# Side-chain chemistry of a minibinder for a MarR family regulator

A surface that mixes nonpolar and charged side chains poses a twofold problem: a binder must shield the nonpolar groups from water without leaving polar groups buried and unpaired. The target here, a MarR family winged helix-turn-helix transcriptional regulator from Tepidibacter, presents such a surface, built mostly from helices.

Target sequence: MKLEESLLEMEEYIHKKYKNHIEKIMSNQEFSRFSINHMYYLEYIYTLNNPTFSQLAHALNVSKPSVTAMIKRLTDKGYVKKLNSEQDKREFHIYLTDRGKEILDAELEIYKSFADKISECLSEDEMKLFSSLVLKITSKIKKENTMEVIECN

The binder has 64 residues and two helices.

Starting sequence: RRRRRFGDDDEISFDDFLRLYHGPFIVHLILAIAASGSASDDEREKIVRKARRKALDIAYDYLN

Predicted complex (target, then binder):
């Protein structure tokens, strides 16, 4: 098998594992209506630690009306909730529900499982060699980028 | 110049996102594993989560 064919098979394997795992958590109907923007908002709500609408709009670089519309949809789906601040009742903070956390964590678990699988497939020496090759490639790319930055500036 | 609208048929399906997202994420995940050879389980999880976030940011920026 050629290297490029092997890489495509690895990608298909990951895609299958991902889809099979998600289908255990979501019905086919829920999954078909789930989008990248849904996942992106859930990740940023987690990362920003219960943001306001304005904080989320700023972090995502989108309009506040766009955030309001998406948060309404995520709330209707049961993935998020908004709660008033005790200090300012006009200020809402956005929280993940248990369901929203479950979806976010399930997606992460697939990648952790794949990382574990790679570690099982390679010896420690093979991991070190792979690491050294990646670092070598990165070092050459950094040298090229540094030279380009100096010439442009 | 056709702009997609929220709430209808204009968002990329999660299945299509998985195909776009997995490429960059797989690369970052492999790099994270290579870098984490001596890392504790807790540090390894932080690396994986960081790699996923970066790959998601790349995919979102590409699509918007």

All structures and effects on binding are computed, not measured, and reflect a prediction model's assessment of the interface. Each variant is made from the running best and compared with it. Mutations always refer to the binder. The starting design has no reliable placement on the target, so none of its residues can be assigned contacts.

## The two helices and the preceding loop

Variant 1 combines Ala34→His in helix 1 with Tyr60→Lys in helix 2, adding a polar ring at one site and replacing a ring with a charged chain at the other. It is predicted to bind about as well as the starting design. Its placement remains uncertain, and neither mutation is kept.

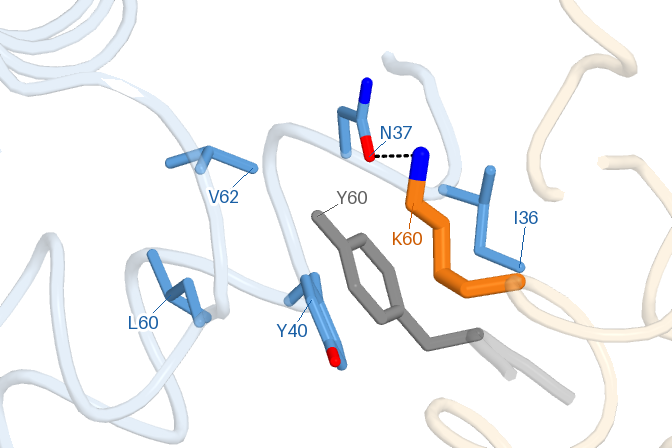
Tyr60→Lys with target Ile36, Asn37, Tyr40 and Val62; in close-ups the old side chain is gray, the new one orange and target residues blue. Each close-up shows one of several predicted models, with close polar atoms joined by dashes; the text follows the consensus of the predictions, so the two can differ.

Variant 2 carries Glu11→Trp in the loop before helix 1 and Tyr21→Asn within that helix. Predicted binding is essentially unchanged. Adding one aromatic group while removing another yields no defined interface, and the pair is dropped.

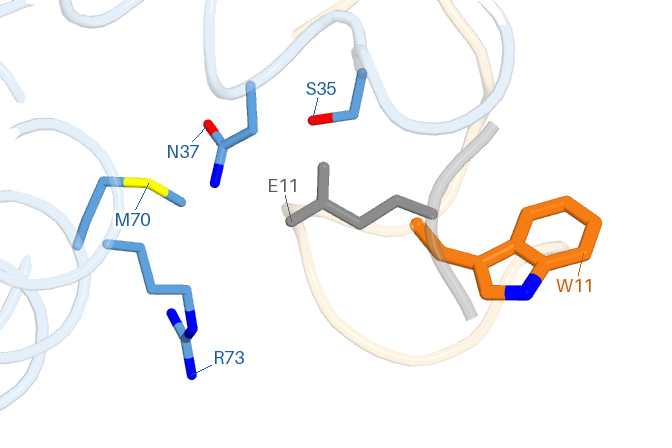
Glu11→Trp with target Ser35, Asn37, Met70 and Arg73.

Variant 3, Tyr21→Phe, removes only the hydroxyl from this ring. It is predicted to bind neither better nor worse, still without a dependable pose, so tyrosine stays.

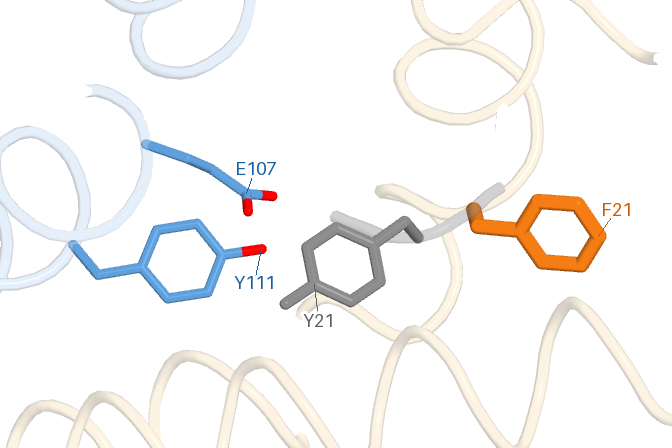
Tyr21→Phe with target Glu107 and Tyr111.

Variant 4 replaces two isoleucines, through Ile12→Phe in the loop and Ile33→Lys in helix 1. The prediction is about level with the running best. Neither the ring nor the charge has an identifiable partner, and both are set aside.

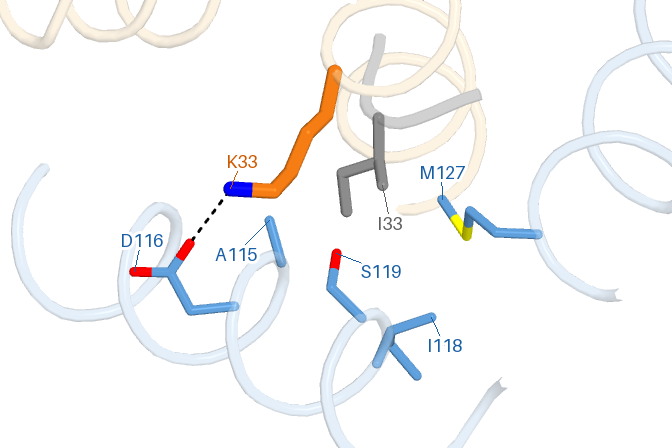
Ile33→Lys with target Ala115, Asp116, Ile118 and Met127.

In variant 5, Leu29→Met preserves nonpolar character in helix 1 and Arg44→Lys preserves positive charge in helix 2. Expected binding stays much the same, the placement is unresolved, and neither is adopted.

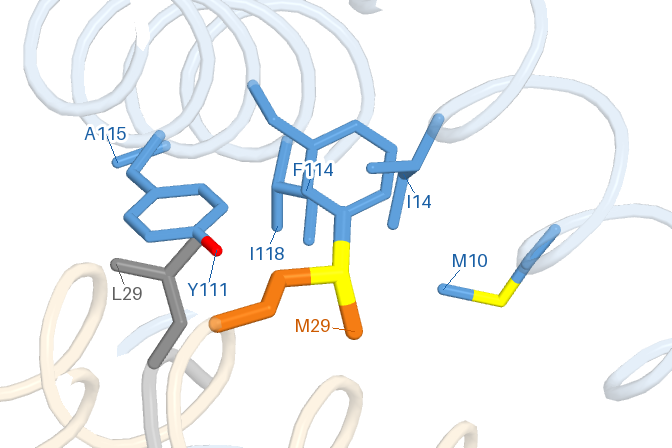
Leu29→Met with target Tyr111, Phe114, Ala115 and Ile118.

Variant 6 shortens a side chain on each helix, with Leu18→Ser and Arg52→Val. It is predicted to bind comparably to the starting design, which is retained. Without a trustworthy pose, this says little about either position.

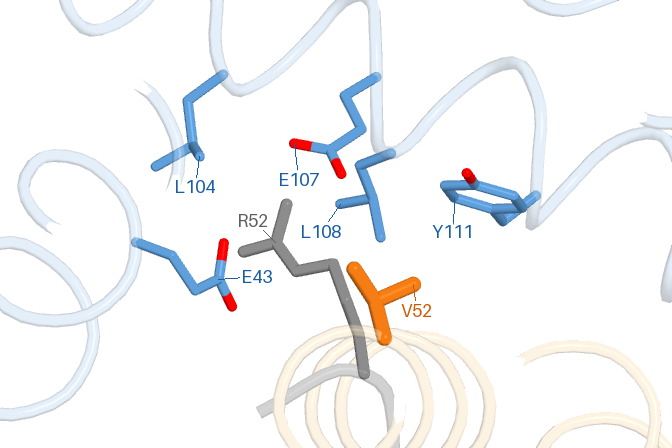
Arg52→Val with target Glu43, Glu107, Leu108 and Tyr111.

Variant 7 alters neighbours in helix 1, adding a charge through Ile30→Arg and a ring through Leu31→Phe. Computed binding shows no appreciable change. No reliable arrangement emerges, and the pair is not kept.

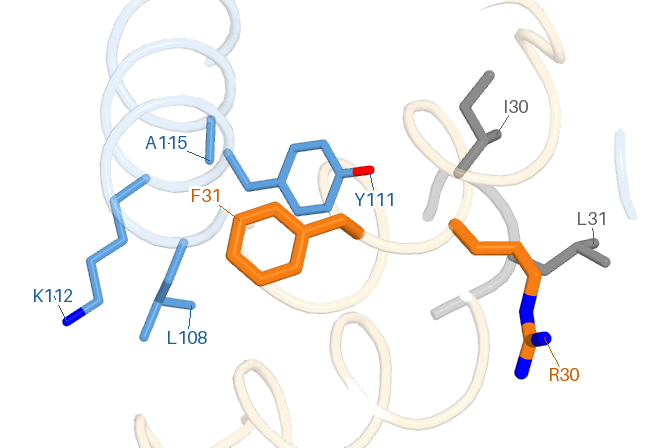
Leu31→Phe and Ile30→Arg, with the old binder superposed on the new pose, and target Leu108, Tyr111, Lys112 and Ala115.

Variant 8 introduces two smaller, β-branched residues into helix 1, Arg19→Thr and Phe25→Val. It is predicted to bind about equally well. The interface remains undefined and the running best stands.

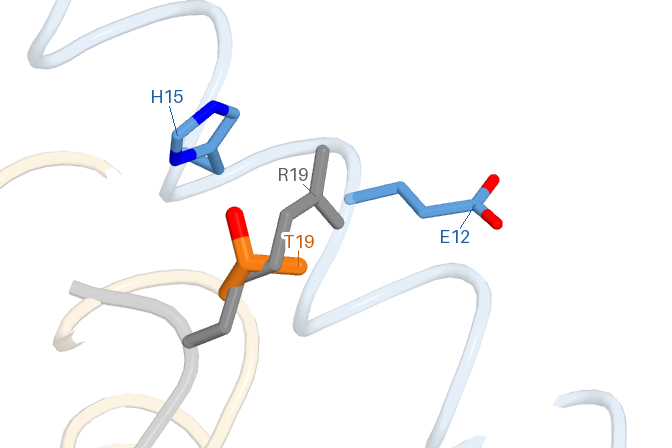
Arg19→Thr with target Glu12 and His15.

## Charged positions on helix 2

Variant 9 reverses a single charge with Glu45→Arg. Predicted binding is little altered, and the binder still has no settled position. Glutamate is retained.

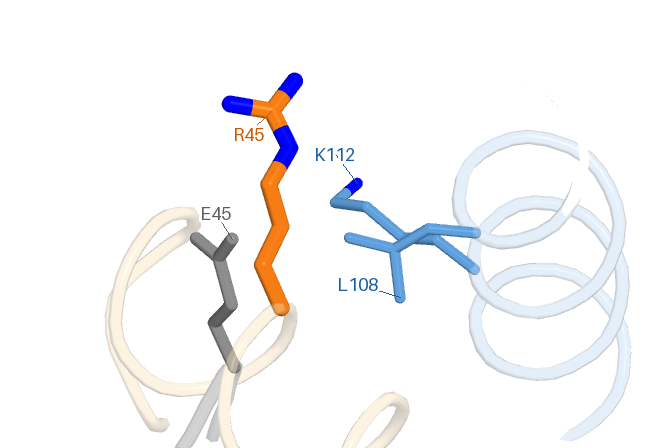
Glu45→Arg with target Leu108 and Lys112.

Variant 10 combines Arg49→Glu and Arg52→Asn, removing two positive charges and adding a negative one. It is predicted to bind worse and is discarded. A less positive helix may be a poorer match for the target's acidic groups, but there are no reliable contacts to support this, and the two mutations cannot be separated.

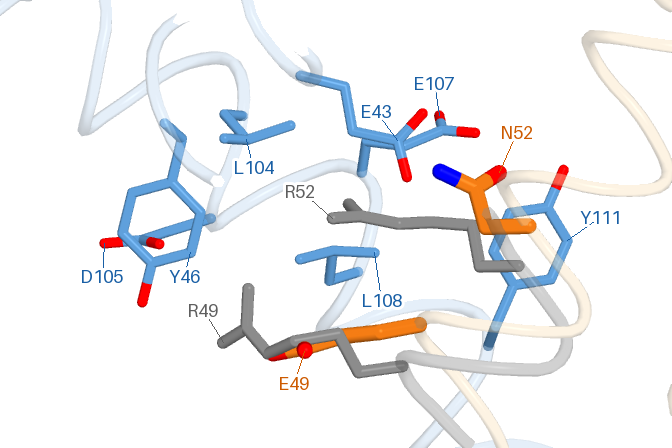
Arg49→Glu and Arg52→Asn with target Glu43, Tyr46, Glu107 and Leu108.

## Along helix 1

Variant 11, Phe17→Gln, replaces an aromatic ring that has no assignable partners with a polar amide. It is predicted to bind far better and becomes the running best. The binder now has a defined pose, in which Gln17 rests against target Ser35 and hydrogen-bonds to the backbone of target Ile36. Backbone groups where a loop meets a helix often lack partners, and glutamine can supply one whereas a phenyl ring cannot. This directional bond plausibly helps fix the binder's register. Gln17 is carried forward.

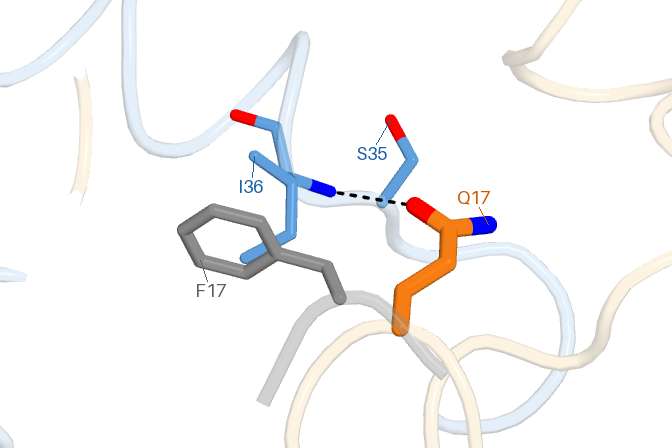
Phe17→Gln with target Ser35 and Ile36.

Variant 12 pairs Gln17→Arg with Leu29→Ile. Gln17 makes the backbone bond just described, while Leu29 lies against target Phe114, Ala115 and Ile118. The variant is predicted to bind far worse and is rejected. The defined pose disappears. Arginine, being longer and charged, may fail to reproduce the amide's geometry, although β-branching at position 29 could also disturb the helix or its packing.

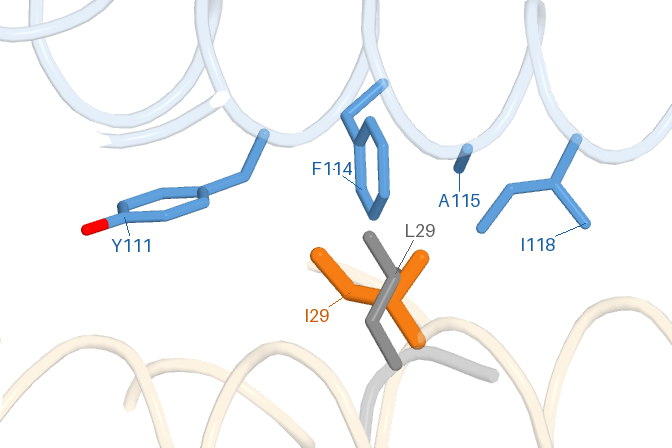
Leu29→Ile with target Tyr111, Phe114, Ala115 and Ile118.

Variant 13 introduces Ile30→Met and Ala34→Trp. Ile30 contacts target Ile118 and Phe130; Ala34 touches target Met127 and hydrogen-bonds through its backbone to target Ser131. Binding is predicted to be far worse, and neither is kept. Trp34 retains that bond and spreads across target Ile118, Leu122, Met127, Phe130 and Ser131, but Met30 only grazes target Met10, Ile118 and Phe130. Despite some gains elsewhere, binder Leu29 loses target Ile118, and binder Phe14 and Tyr21 lose target Met39. One reading is that the bulky indole makes its own contacts at the expense of the whole helix's fit, though methionine may share the responsibility.

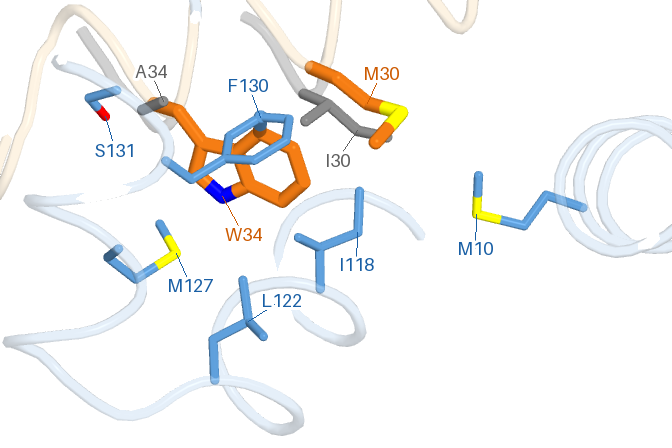
Ala34→Trp and Ile30→Met with target Ile118, Leu122, Met127, Phe130 and Ser131.

Variant 14, Asp15→Tyr, replaces a carboxylate that hydrogen-bonds to target His15 and forms a salt bridge with target Lys19. It is predicted to bind worse, so aspartate stays. The tyrosine lies against target His15, Lys19 and Phe31, and its backbone bonds to His15, but the salt bridge is gone and binder Leu18 loses target Phe31. The added ring surface apparently does not repay the loss of the charge pair.

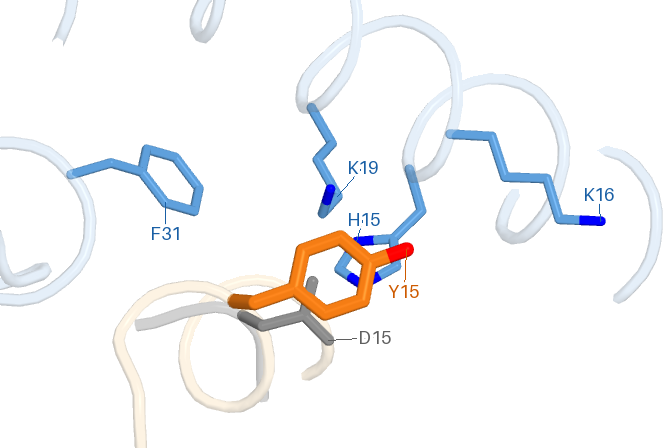
Asp15→Tyr with target His15, Lys16, Lys19 and Phe31.

## Helix 2 and the nonpolar end of helix 1

Variant 15, Tyr60→Ser, removes a ring that sits against target Asn37, Tyr40 and Val62. This design is predicted to bind worse and is not retained. Ser60 hydrogen-bonds to Asn37 and still touches Tyr40, but no longer reaches Val62. Farther away, binder Arg53 gains a salt bridge to target Glu43, while binder Phe14 and Tyr21 again lose target Met39. In this pose, a small polar group seems an inadequate substitute for the broad ring.

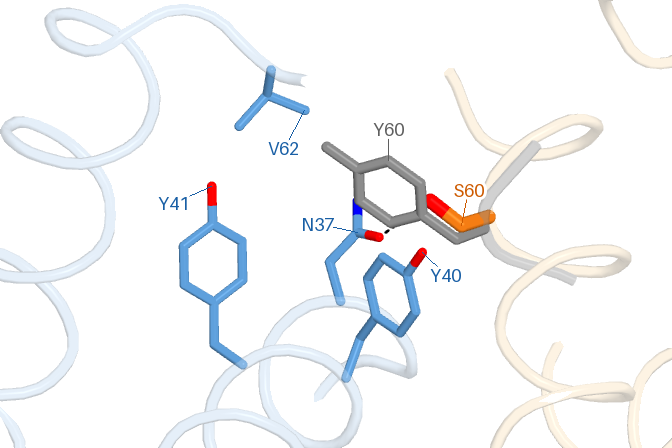
Tyr60→Ser with target Asn37, Tyr40, Tyr41 and Val62.

Variant 16 combines Leu31→Glu with Tyr60→Phe. Leu31 meets target Phe130 and Val134, and Tyr60 covers target Asn37, Tyr40 and Val62. The pair is predicted to bind worse and is dropped. Phe60 keeps the tyrosine's partners, whereas Glu31 leaves the nonpolar patch and merely brushes target Ser131. Other losses include the bond from binder Ala34 to Ser131 and the salt bridge from binder Arg49 to target Glu43. Because a carboxylate is costly to desolvate against hydrocarbon, Glu31 is the likelier cause, although it is not tested alone.

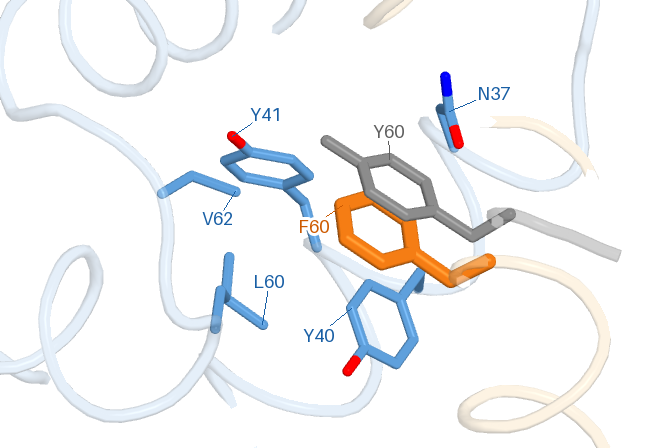
Tyr60→Phe with target Asn37, Tyr40, Leu60 and Val62.

Variant 17 carries Ile30→Leu and Arg52→Lys. Ile30 touches target Ile118 and Phe130, while Arg52 forms salt bridges with target Glu43 and Glu107 and leans on target Tyr111. The variant is predicted to bind better and becomes the running best, with both mutations joining Gln17. Leu30 keeps the same partners. Lys52 preserves both salt bridges and now lies along target Met39 and Glu43 instead of Tyr111. Binder Ala34 gains target Phe130, and binder Glu45 loses its salt bridge to target Lys112. The benefit may come from adjusting shape while conserving chemistry, but it cannot be assigned to either mutation.

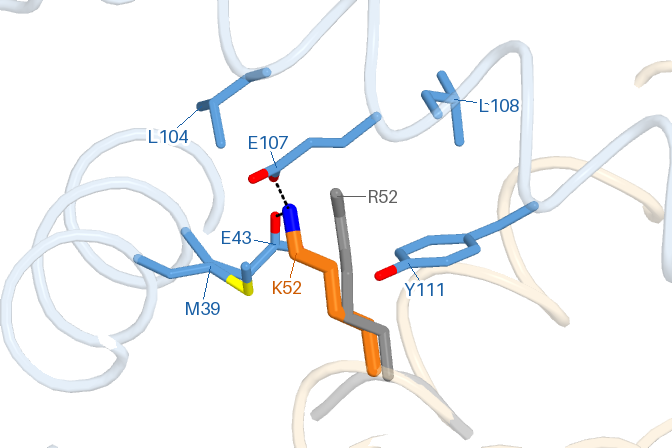
Arg52→Lys with target Met39, Glu43, Glu107 and Tyr111.

## Around target Tyr111, Tyr18 and Ile36

Variant 18, Phe25→Met, exchanges a ring in contact with target Tyr111 for a flexible thioether. It is predicted to bind worse, and phenylalanine stays. Met25 still reaches Tyr111, but binder Leu29 loses target Ala115 and Ile118, and binder Asp57 loses its hydrogen bond to target Tyr40. Once the binder is seated, the rigid ring may help hold the surrounding interface in place.

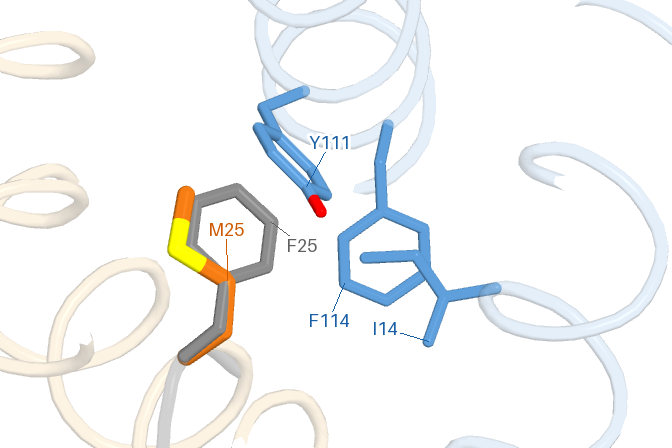
Phe25→Met with target Ile14, Tyr111 and Phe114.

Variant 19 introduces Leu18→Phe and Leu63→Phe. Leu18 sits among target His15, Tyr18 and Phe31, and Leu63 touches target Ile36. The design is predicted to bind far worse and is rejected. Phe18 keeps target Tyr18 but trades the other partners for Phe34, Ser35 and Ile36, while Phe63 remains on Ile36. Binder Phe25 and Lys52 gain contacts, yet binder Phe14 and Tyr21 lose target Met39. The larger rings may crowd the segment that Gln17 engages, though their separate effects are unknown.

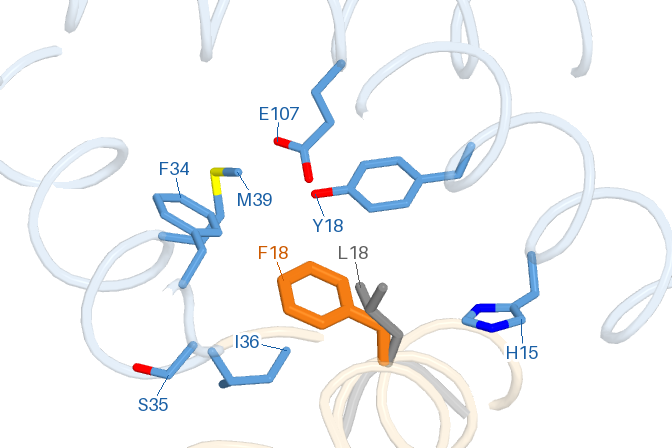
Leu18→Phe with target His15, Tyr18, Phe34, Ser35 and Ile36.

## The interface as a whole

The overall best is variant 17, which carries Phe17→Gln, Ile30→Leu and Arg52→Lys. It is predicted to bind far better than the starting design, and its interface is modelled with confidence.

Final sequence: RRRRRFGDDDEISFDDQLRLYHGPFIVHLLLAIAASGSASDDEREKIVRKAKRKALDIAYDYLN

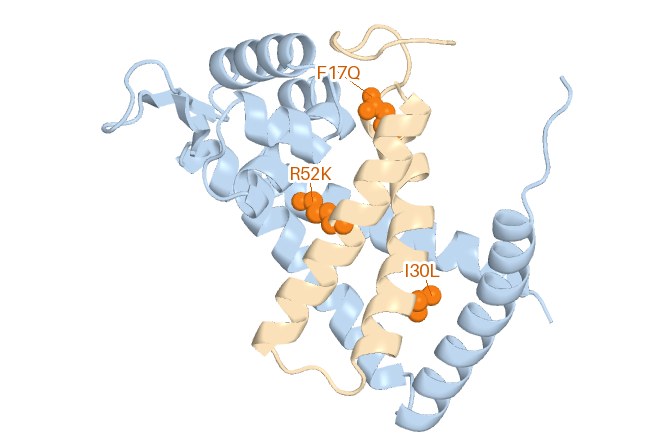
The final complex, with the target pale blue, the binder pale orange and the side chains that differ from the start as orange spheres.

The predictions favor polar anchors at the beginning of binder helix 1. The clearest is glutamine at position 17, bonded to the backbone of target Ile36, followed by aspartate at 15, paired with target His15 and Lys19. Along the rest of that helix they favor fitted nonpolar side chains: phenylalanine at 25 against target Tyr111, leucine at 18 against target Tyr18, and leucines at 29 to 31 with alanine at 34 over the patch around target Ile118 and Phe130. The leucine and alanine preferences rest on paired mutations and are less certain.

On helix 2, the favored design presents the positive charges of Arg49, Lys52 and Arg53 to target Glu43, with Lys52 also reaching Glu107, and an aromatic ring at 60 to target Tyr40 and Val62. Binder Phe14, His22, Ile26 and Leu56 also make broad modelled contacts, although no variant tests them.

The predictions argue against placing a charge on the nonpolar patch, giving up the salt bridge at 15, or removing the rings at 25 and 60. They also caution against added bulk around 18, 34 and 63: in the variants enlarged there, local contacts increase while binder Phe14 and Tyr21 lose target Met39. What they favor is matched polar groups and nonpolar side chains sized to let both helices sit on the target together.